# Shaping a minibinder against a TusA-related sulfurtransferase

The target, a TusA-related sulfurtransferase from Aquificota: MAENLENINPDIVHDATGTYCPIPITELAKVVKQAKTGQIIELQADDEGAIQDVPAWCETTGNEYLGYIDEDGLLRFFVRKTQE

The starting design, a 94-residue minibinder: SNKIIDKVKRILAEKFADFKEFVRRIRRRADDDDDDDDDDEARRIIHKGYLLFATTARLEIEDEIEDEEDEELREEALRLATEHLHELREEFLG

The site combines a target loop (Y20, C21, P22) with two helical stretches, I23 to K30 and G49 to T61. Binder helix 2 lies across the helical parts, while helix 3 mainly meets the loop. All structures and effects on binding described here come from computation, not experiment.

Each trial changes the best design so far, called the incumbent, and is compared with it. Changed residues always belong to the binder.

## The middle of helix 2

Q: Trial 1 makes A54F and T55L. Binder A54 rests on target P22, and binder T55 on target I25 and T26. How does the pair fare?

A: It is predicted to be severely damaging, and the starting design stays. The variant has no reliable bound arrangement. Both side chains grow where the helix already lies close to the target, so crowding is plausible, though either change could be responsible.

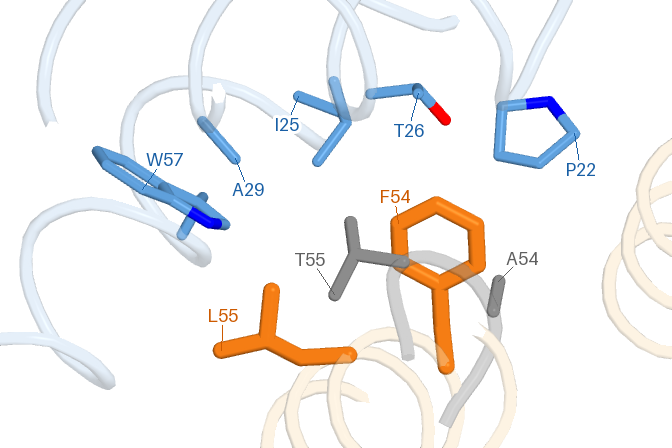
T55L and A54F near target P22, I25 and T26, with old side chains gray, new ones orange and target residues blue. Throughout, dashed lines are the polar contacts of just the one model drawn; the text goes by what most predictions agree on, which may be fewer bonds.

Q: Trial 2 combines T55V, A57V and H86R. Binder T55 touches target I25 and T26, binder H86 touches target Y20, and position 57 has no steady contact. What follows?

A: The set is predicted to be advantageous and becomes the incumbent. Binder V55 keeps threonine's partners and adds target A29, while binder R86 stays on target Y20 and position 57 still makes no lasting contact. Valine has threonine's shape with a methyl in place of the hydroxyl, which may suit this nonpolar patch, but the gain belongs to the three changes together.

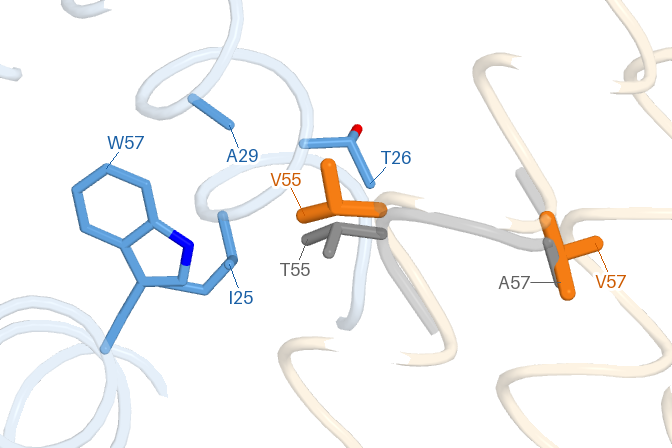
T55V and A57V, with target I25, T26, A29 and W57.

Q: Trial 3 brings N2S, D34G and V55P. Positions 2 and 34 lie in loops without steady target contact, and binder V55 packs against target I25, T26 and A29. What is the effect?

A: The prediction is heavily damaging, so the incumbent stands. Proline touches the same target residues, so the contacts do not explain the loss. It lacks a backbone NH and probably strains helix 2, although the loop changes cannot be excluded.

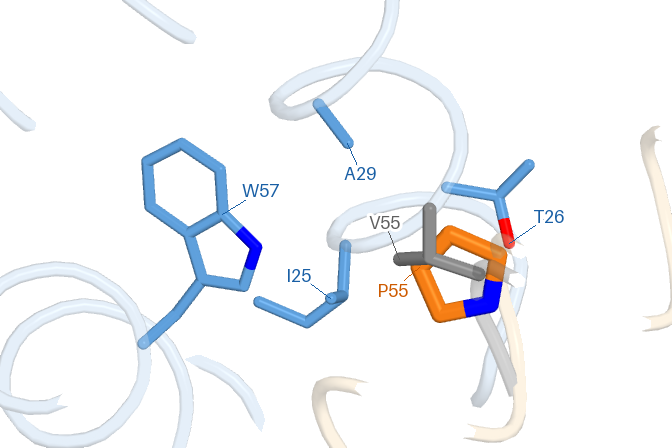
V55P beside target I25, T26, A29 and W57.

## The rim of the site

Q: Trial 4 makes K48Q, Y50F and T82V. Binder K48 leans on target E59 and T60, forming a salt bridge with E59. Binder Y50 touches target C21, and binder T82 touches target Y20 and I23. How do they do?

A: Together they are predicted to be tolerated, leaving the incumbent in place. Binder Q48 hydrogen-bonds to target E59 and packs against A56 and T60. Binder F50 shifts to target P22, and binder V82 keeps only target I23. Elsewhere, binder R58 gains a hydrogen bond to target T26 and a salt bridge to E27, while binder V55 loses target I25. Gains and losses may cancel.

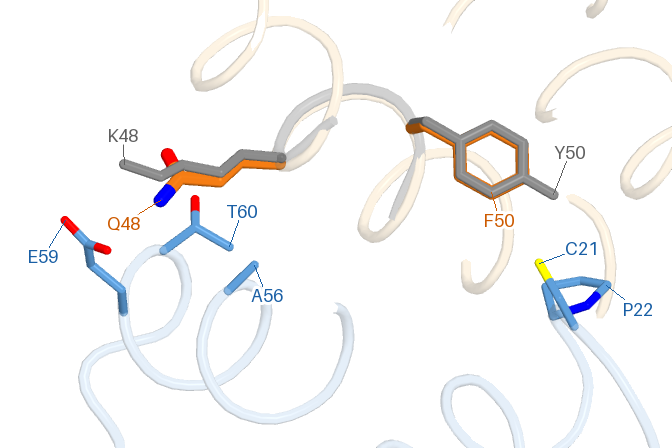
K48Q and Y50F, with target C21, P22, A56, E59 and T60.

Q: Trial 5 is L59M alone. Binder L59 lies against target K30. Does the change matter?

A: Methionine is predicted to be tolerated, and it is not kept. It has no steady target contact, which suggests that leucine's packing against the flexible lysine contributes little.

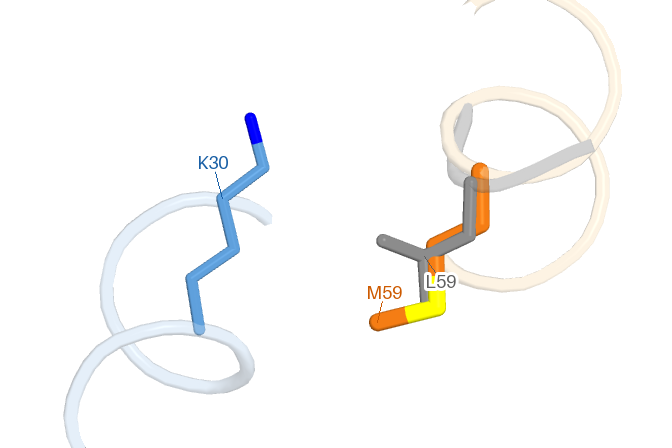
L59M near target K30.

## Around target D53 and W57, and along helix 2

Q: Trial 6 pairs L51N with R89K. Binder L51 sits among target I25, D53, A56 and W57. Binder R89 touches target C21 and forms a salt bridge with target D53. What happens?

A: This pair is predicted to be very damaging and is dropped. No dependable complex emerges. Lysine preserves the positive charge, whereas asparagine puts a shorter, polar group into a largely hydrophobic pocket, making L51N the likelier cause.

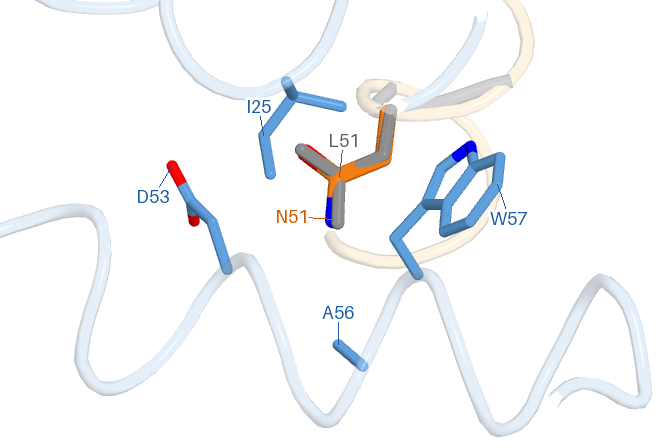
L51N, with the variant laid onto the earlier design's pose beside target I25, D53, A56 and W57.

Q: Trial 7 makes L52I, E62L and R89V. Binder L52 rests on target T60, binder E62 pairs with target K30, and binder R89 meets target C21 and D53. What is the result?

A: A strongly damaging effect is predicted, and the incumbent remains. The variant's placement is too uncertain to read contacts from. Leucine and valine cannot form the original salt bridges, and isoleucine alters the shape facing target T60. Any of these could contribute.

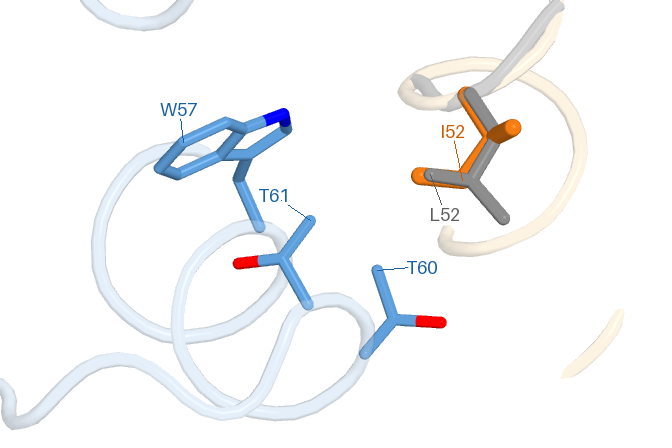
L52I, with the variant laid onto the earlier design's pose near target W57, T60 and T61.

Q: Trial 8 makes only T56D. Binder T56 is in helix 2 and has no steady target contact. What should we expect?

A: Aspartate is predicted to be advantageous, and it joins the incumbent. It makes no steady target contact either, so the contacts leave the gain unexplained. An indirect effect on the binder's own structure or charge is possible.

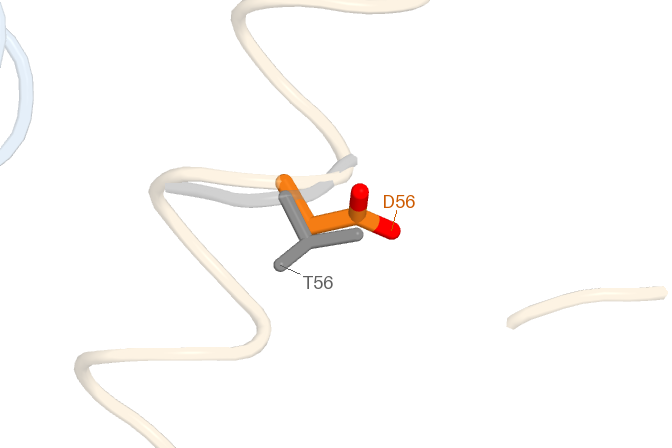
T56D, with no target residue close enough to be drawn.

Q: Trial 9 combines L51E, L52F and L59I. Binder L51 contacts target I25, D53, A56 and W57, binder L52 contacts target T60, and binder L59 contacts target K30. How does this go?

A: The combination is predicted to be badly damaging and is discarded. It yields no trustworthy pose. Glutamate would bring a negative charge into a mostly nonpolar pocket beside the acidic target D53. That fits trial 6, where position 51 also turns polar, though the bulkier phenylalanine may add trouble.

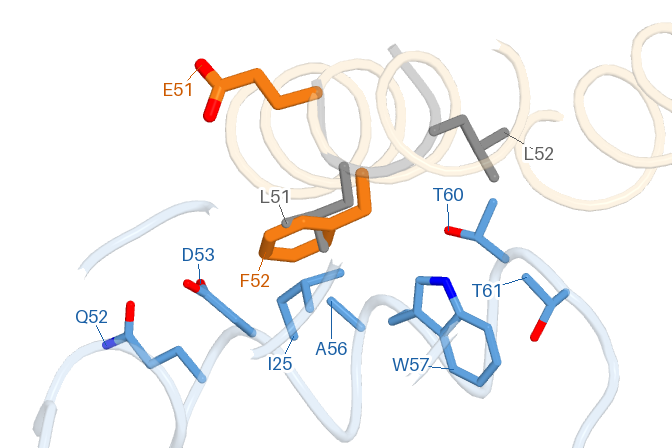
L52F and L51E, with target I25, D53, A56, W57 and T60.

Q: Trial 10 pairs R58Y with R89K. Binder R58 packs against target T26, while binder R89 touches target C21 and forms a salt bridge with target D53. What is the outcome?

A: Predicted to be advantageous, both changes are carried forward. Binder Y58 covers target I23 as well as T26, and binder K89 preserves arginine's contacts. Binder K48 also gains target A56, while binder T82 loses target I23. The aromatic ring plausibly offers better nonpolar packing, but neither change is tested alone. Lysine's showing here strengthens the case against L51N in trial 6.

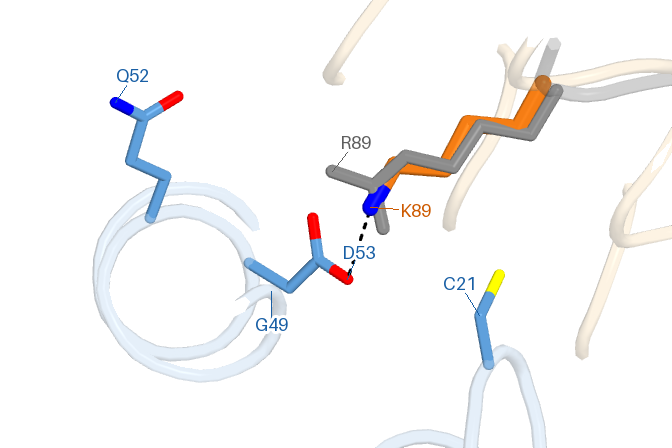
R89K, with target C21, G49, Q52 and D53.

## Helix 3 and the edge at target E59

Q: Trial 11 makes L59I and T82V. Binder L59 touches target K30, and binder T82 now rests on target Y20 and P22. How does the design respond?

A: The changes are predicted to be tolerated and are not adopted. Binder I59 only grazes target K30, binder V82 moves to target I23, and binder R86 picks up target C21. These peripheral contacts seem exchangeable, and L59I looks an unlikely cause of the loss in trial 9.

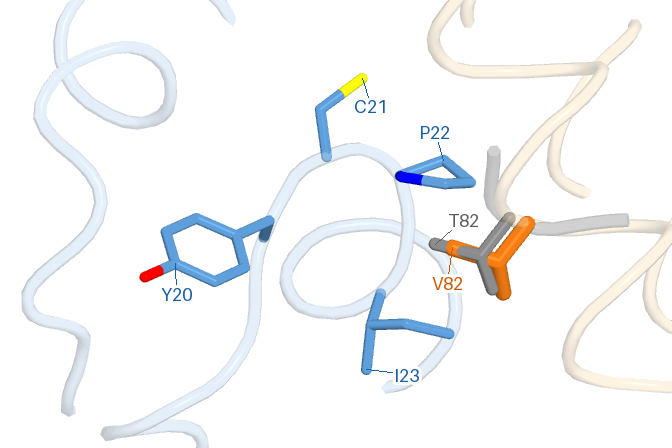
T82V beside target Y20, C21, P22 and I23.

Q: Trial 12 combines K48Q and L85H. Binder K48 packs against target A56, E59 and T60, with a salt bridge to E59. Binder L85 lies on target P22. What comes of it?

A: The pair is predicted to be deeply damaging, and the incumbent holds. Binder Q48 hydrogen-bonds to target E59 and touches T60, while binder H85 still meets target P22. Since K48Q is part of the tolerated set in trial 4, suspicion falls on histidine, whose polar ring may be a poor partner for proline's hydrocarbon surface.

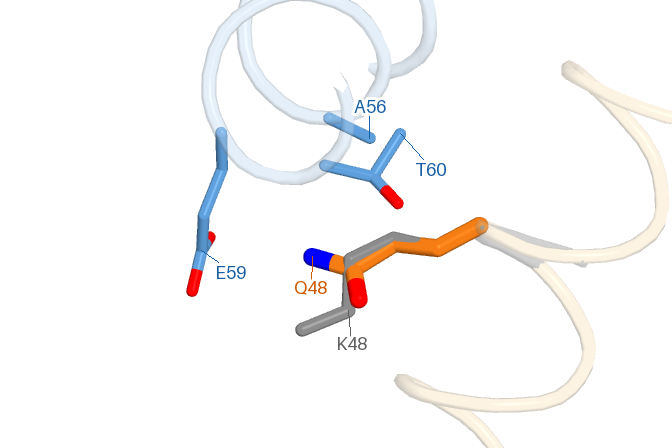
K48Q near target A56, E59 and T60.

Q: Trial 13 makes K48Q by itself, replacing the lysine that contacts target A56, E59 and T60. What does it do?

A: Alone, it is predicted to be tolerated, so lysine stays. Glutamine packs against target A56 and T60, and its hydrogen bond to E59 apparently substitutes for the salt bridge. This points to L85H as the main problem in trial 12.

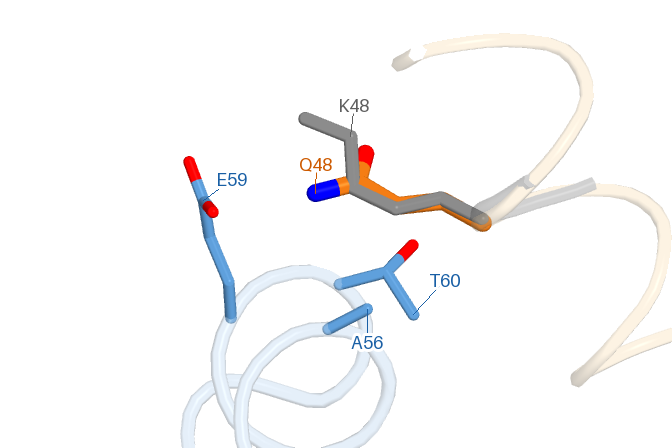
K48Q, with target A56, E59 and T60.

Q: Trial 14 joins K48Q with F53D. Binder K48 meets target A56, E59 and T60, whereas binder F53 has no steady target contact. How do they fare?

A: The prediction is that both together are tolerated, and neither is retained. Binder Q48 keeps target E59 and T60, binder A54 loses target P22, and the new aspartate finds no lasting partner on the target. Position 53 probably accepts so different a side chain because it lies outside the interface.

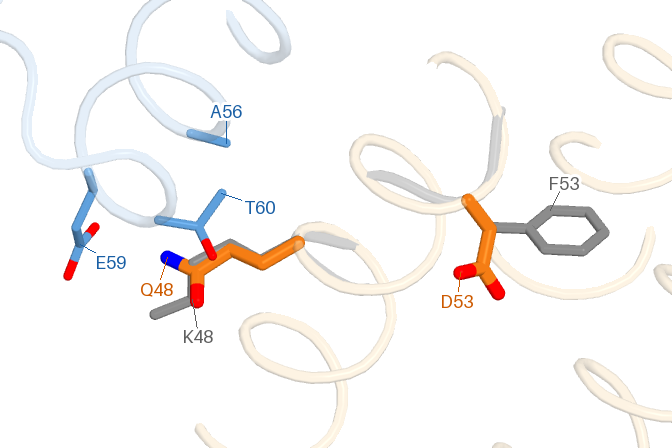
K48Q and F53D, with target A56, E59 and T60.

Q: Trial 15 is T82V alone. Binder T82 touches target Y20 and P22. What is the effect?

A: Valine is predicted to be tolerated, leaving the incumbent unchanged. It keeps target P22 and trades Y20 for I23, while binder R86 gains target C21. The similar shapes of threonine and valine may matter more here than the hydroxyl.

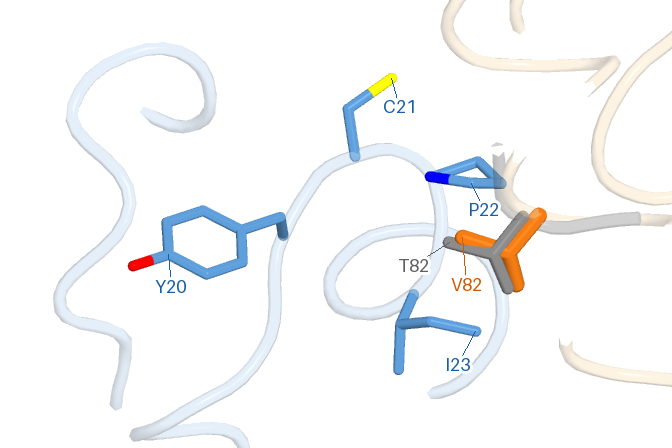
T82V, with target Y20, C21, P22 and I23.

Q: Trial 16 makes K3P, D36A and K48Q. Binder K3 in helix 1 and D36 in helix 2 lack steady target contacts, while binder K48 meets target A56, E59 and T60. What results?

A: This set is predicted to be tolerated and is not taken up. Binder Q48 again hydrogen-bonds to target E59 and packs against A56 and T60, and the other two remain out of steady contact. Proline probably costs little so near the chain's start, unlike in the middle of a binding helix.

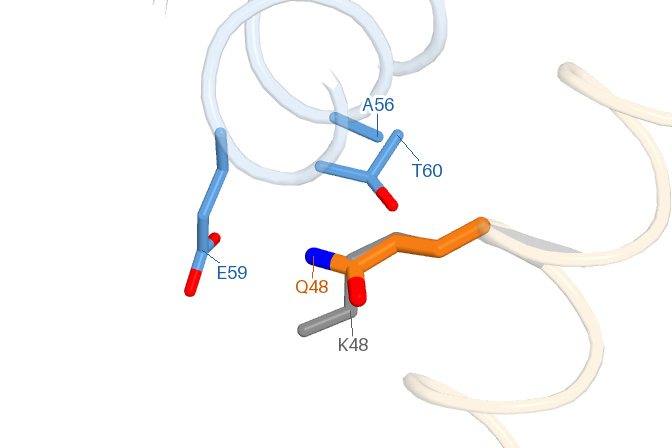
K48Q beside target A56, E59 and T60.

## The whole interface

The overall best is the design from trial 10, carrying T55V, T56D, A57V, R58Y, H86R and R89K. Its modelled interface is confident, and it is predicted to bind far better than the starting design.

Its sequence: SNKIIDKVKRILAEKFADFKEFVRRIRRRADDDDDDDDDDEARRIIHKGYLLFAVDVYLEIEDEIEDEEDEELREEALRLATEHLRELKEEFLG

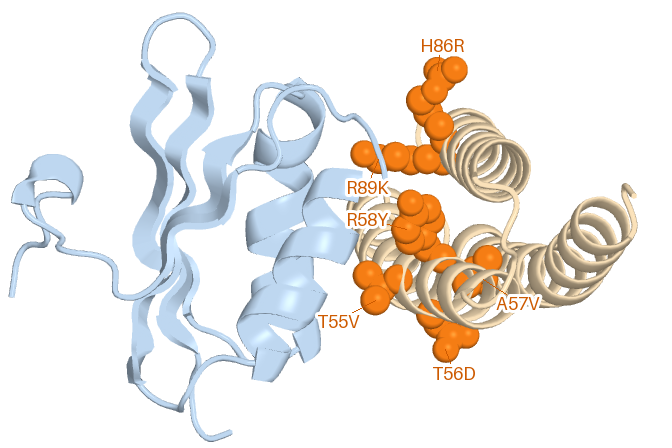
The final complex, with the target pale blue, the binder pale orange and side chains that differ from the start as orange spheres.

The predictions favor a hydrophobic center, with binder L51 among target I25, A56 and W57 and binder L85 on target P22. They also favor a compact binder V55 against target I25, T26 and A29, next to a small A54, and an aromatic binder Y58 over target I23 and T26. Most of these preferences are inferred from grouped changes.

Around that center, the best design keeps binder H47 hydrogen-bonded to target D53, Y50 on target C21, L52 on target T60 and R86 on target Y20. Binder K89 and E62 complement the charges of target D53 and K30. Aspartate at binder position 56 is favored despite having no steady contact.

The edges are more permissive in the predictions. Binder position 48 accepts lysine or glutamine, 59 accepts leucine, methionine or isoleucine, and 82 accepts threonine or valine. The changes to avoid, judging by the damaging combinations, are polar side chains at binder positions 51 and 85, added bulk at 54 and 55 together, proline in the middle of helix 2, and removing the charges at 62 and 89 together.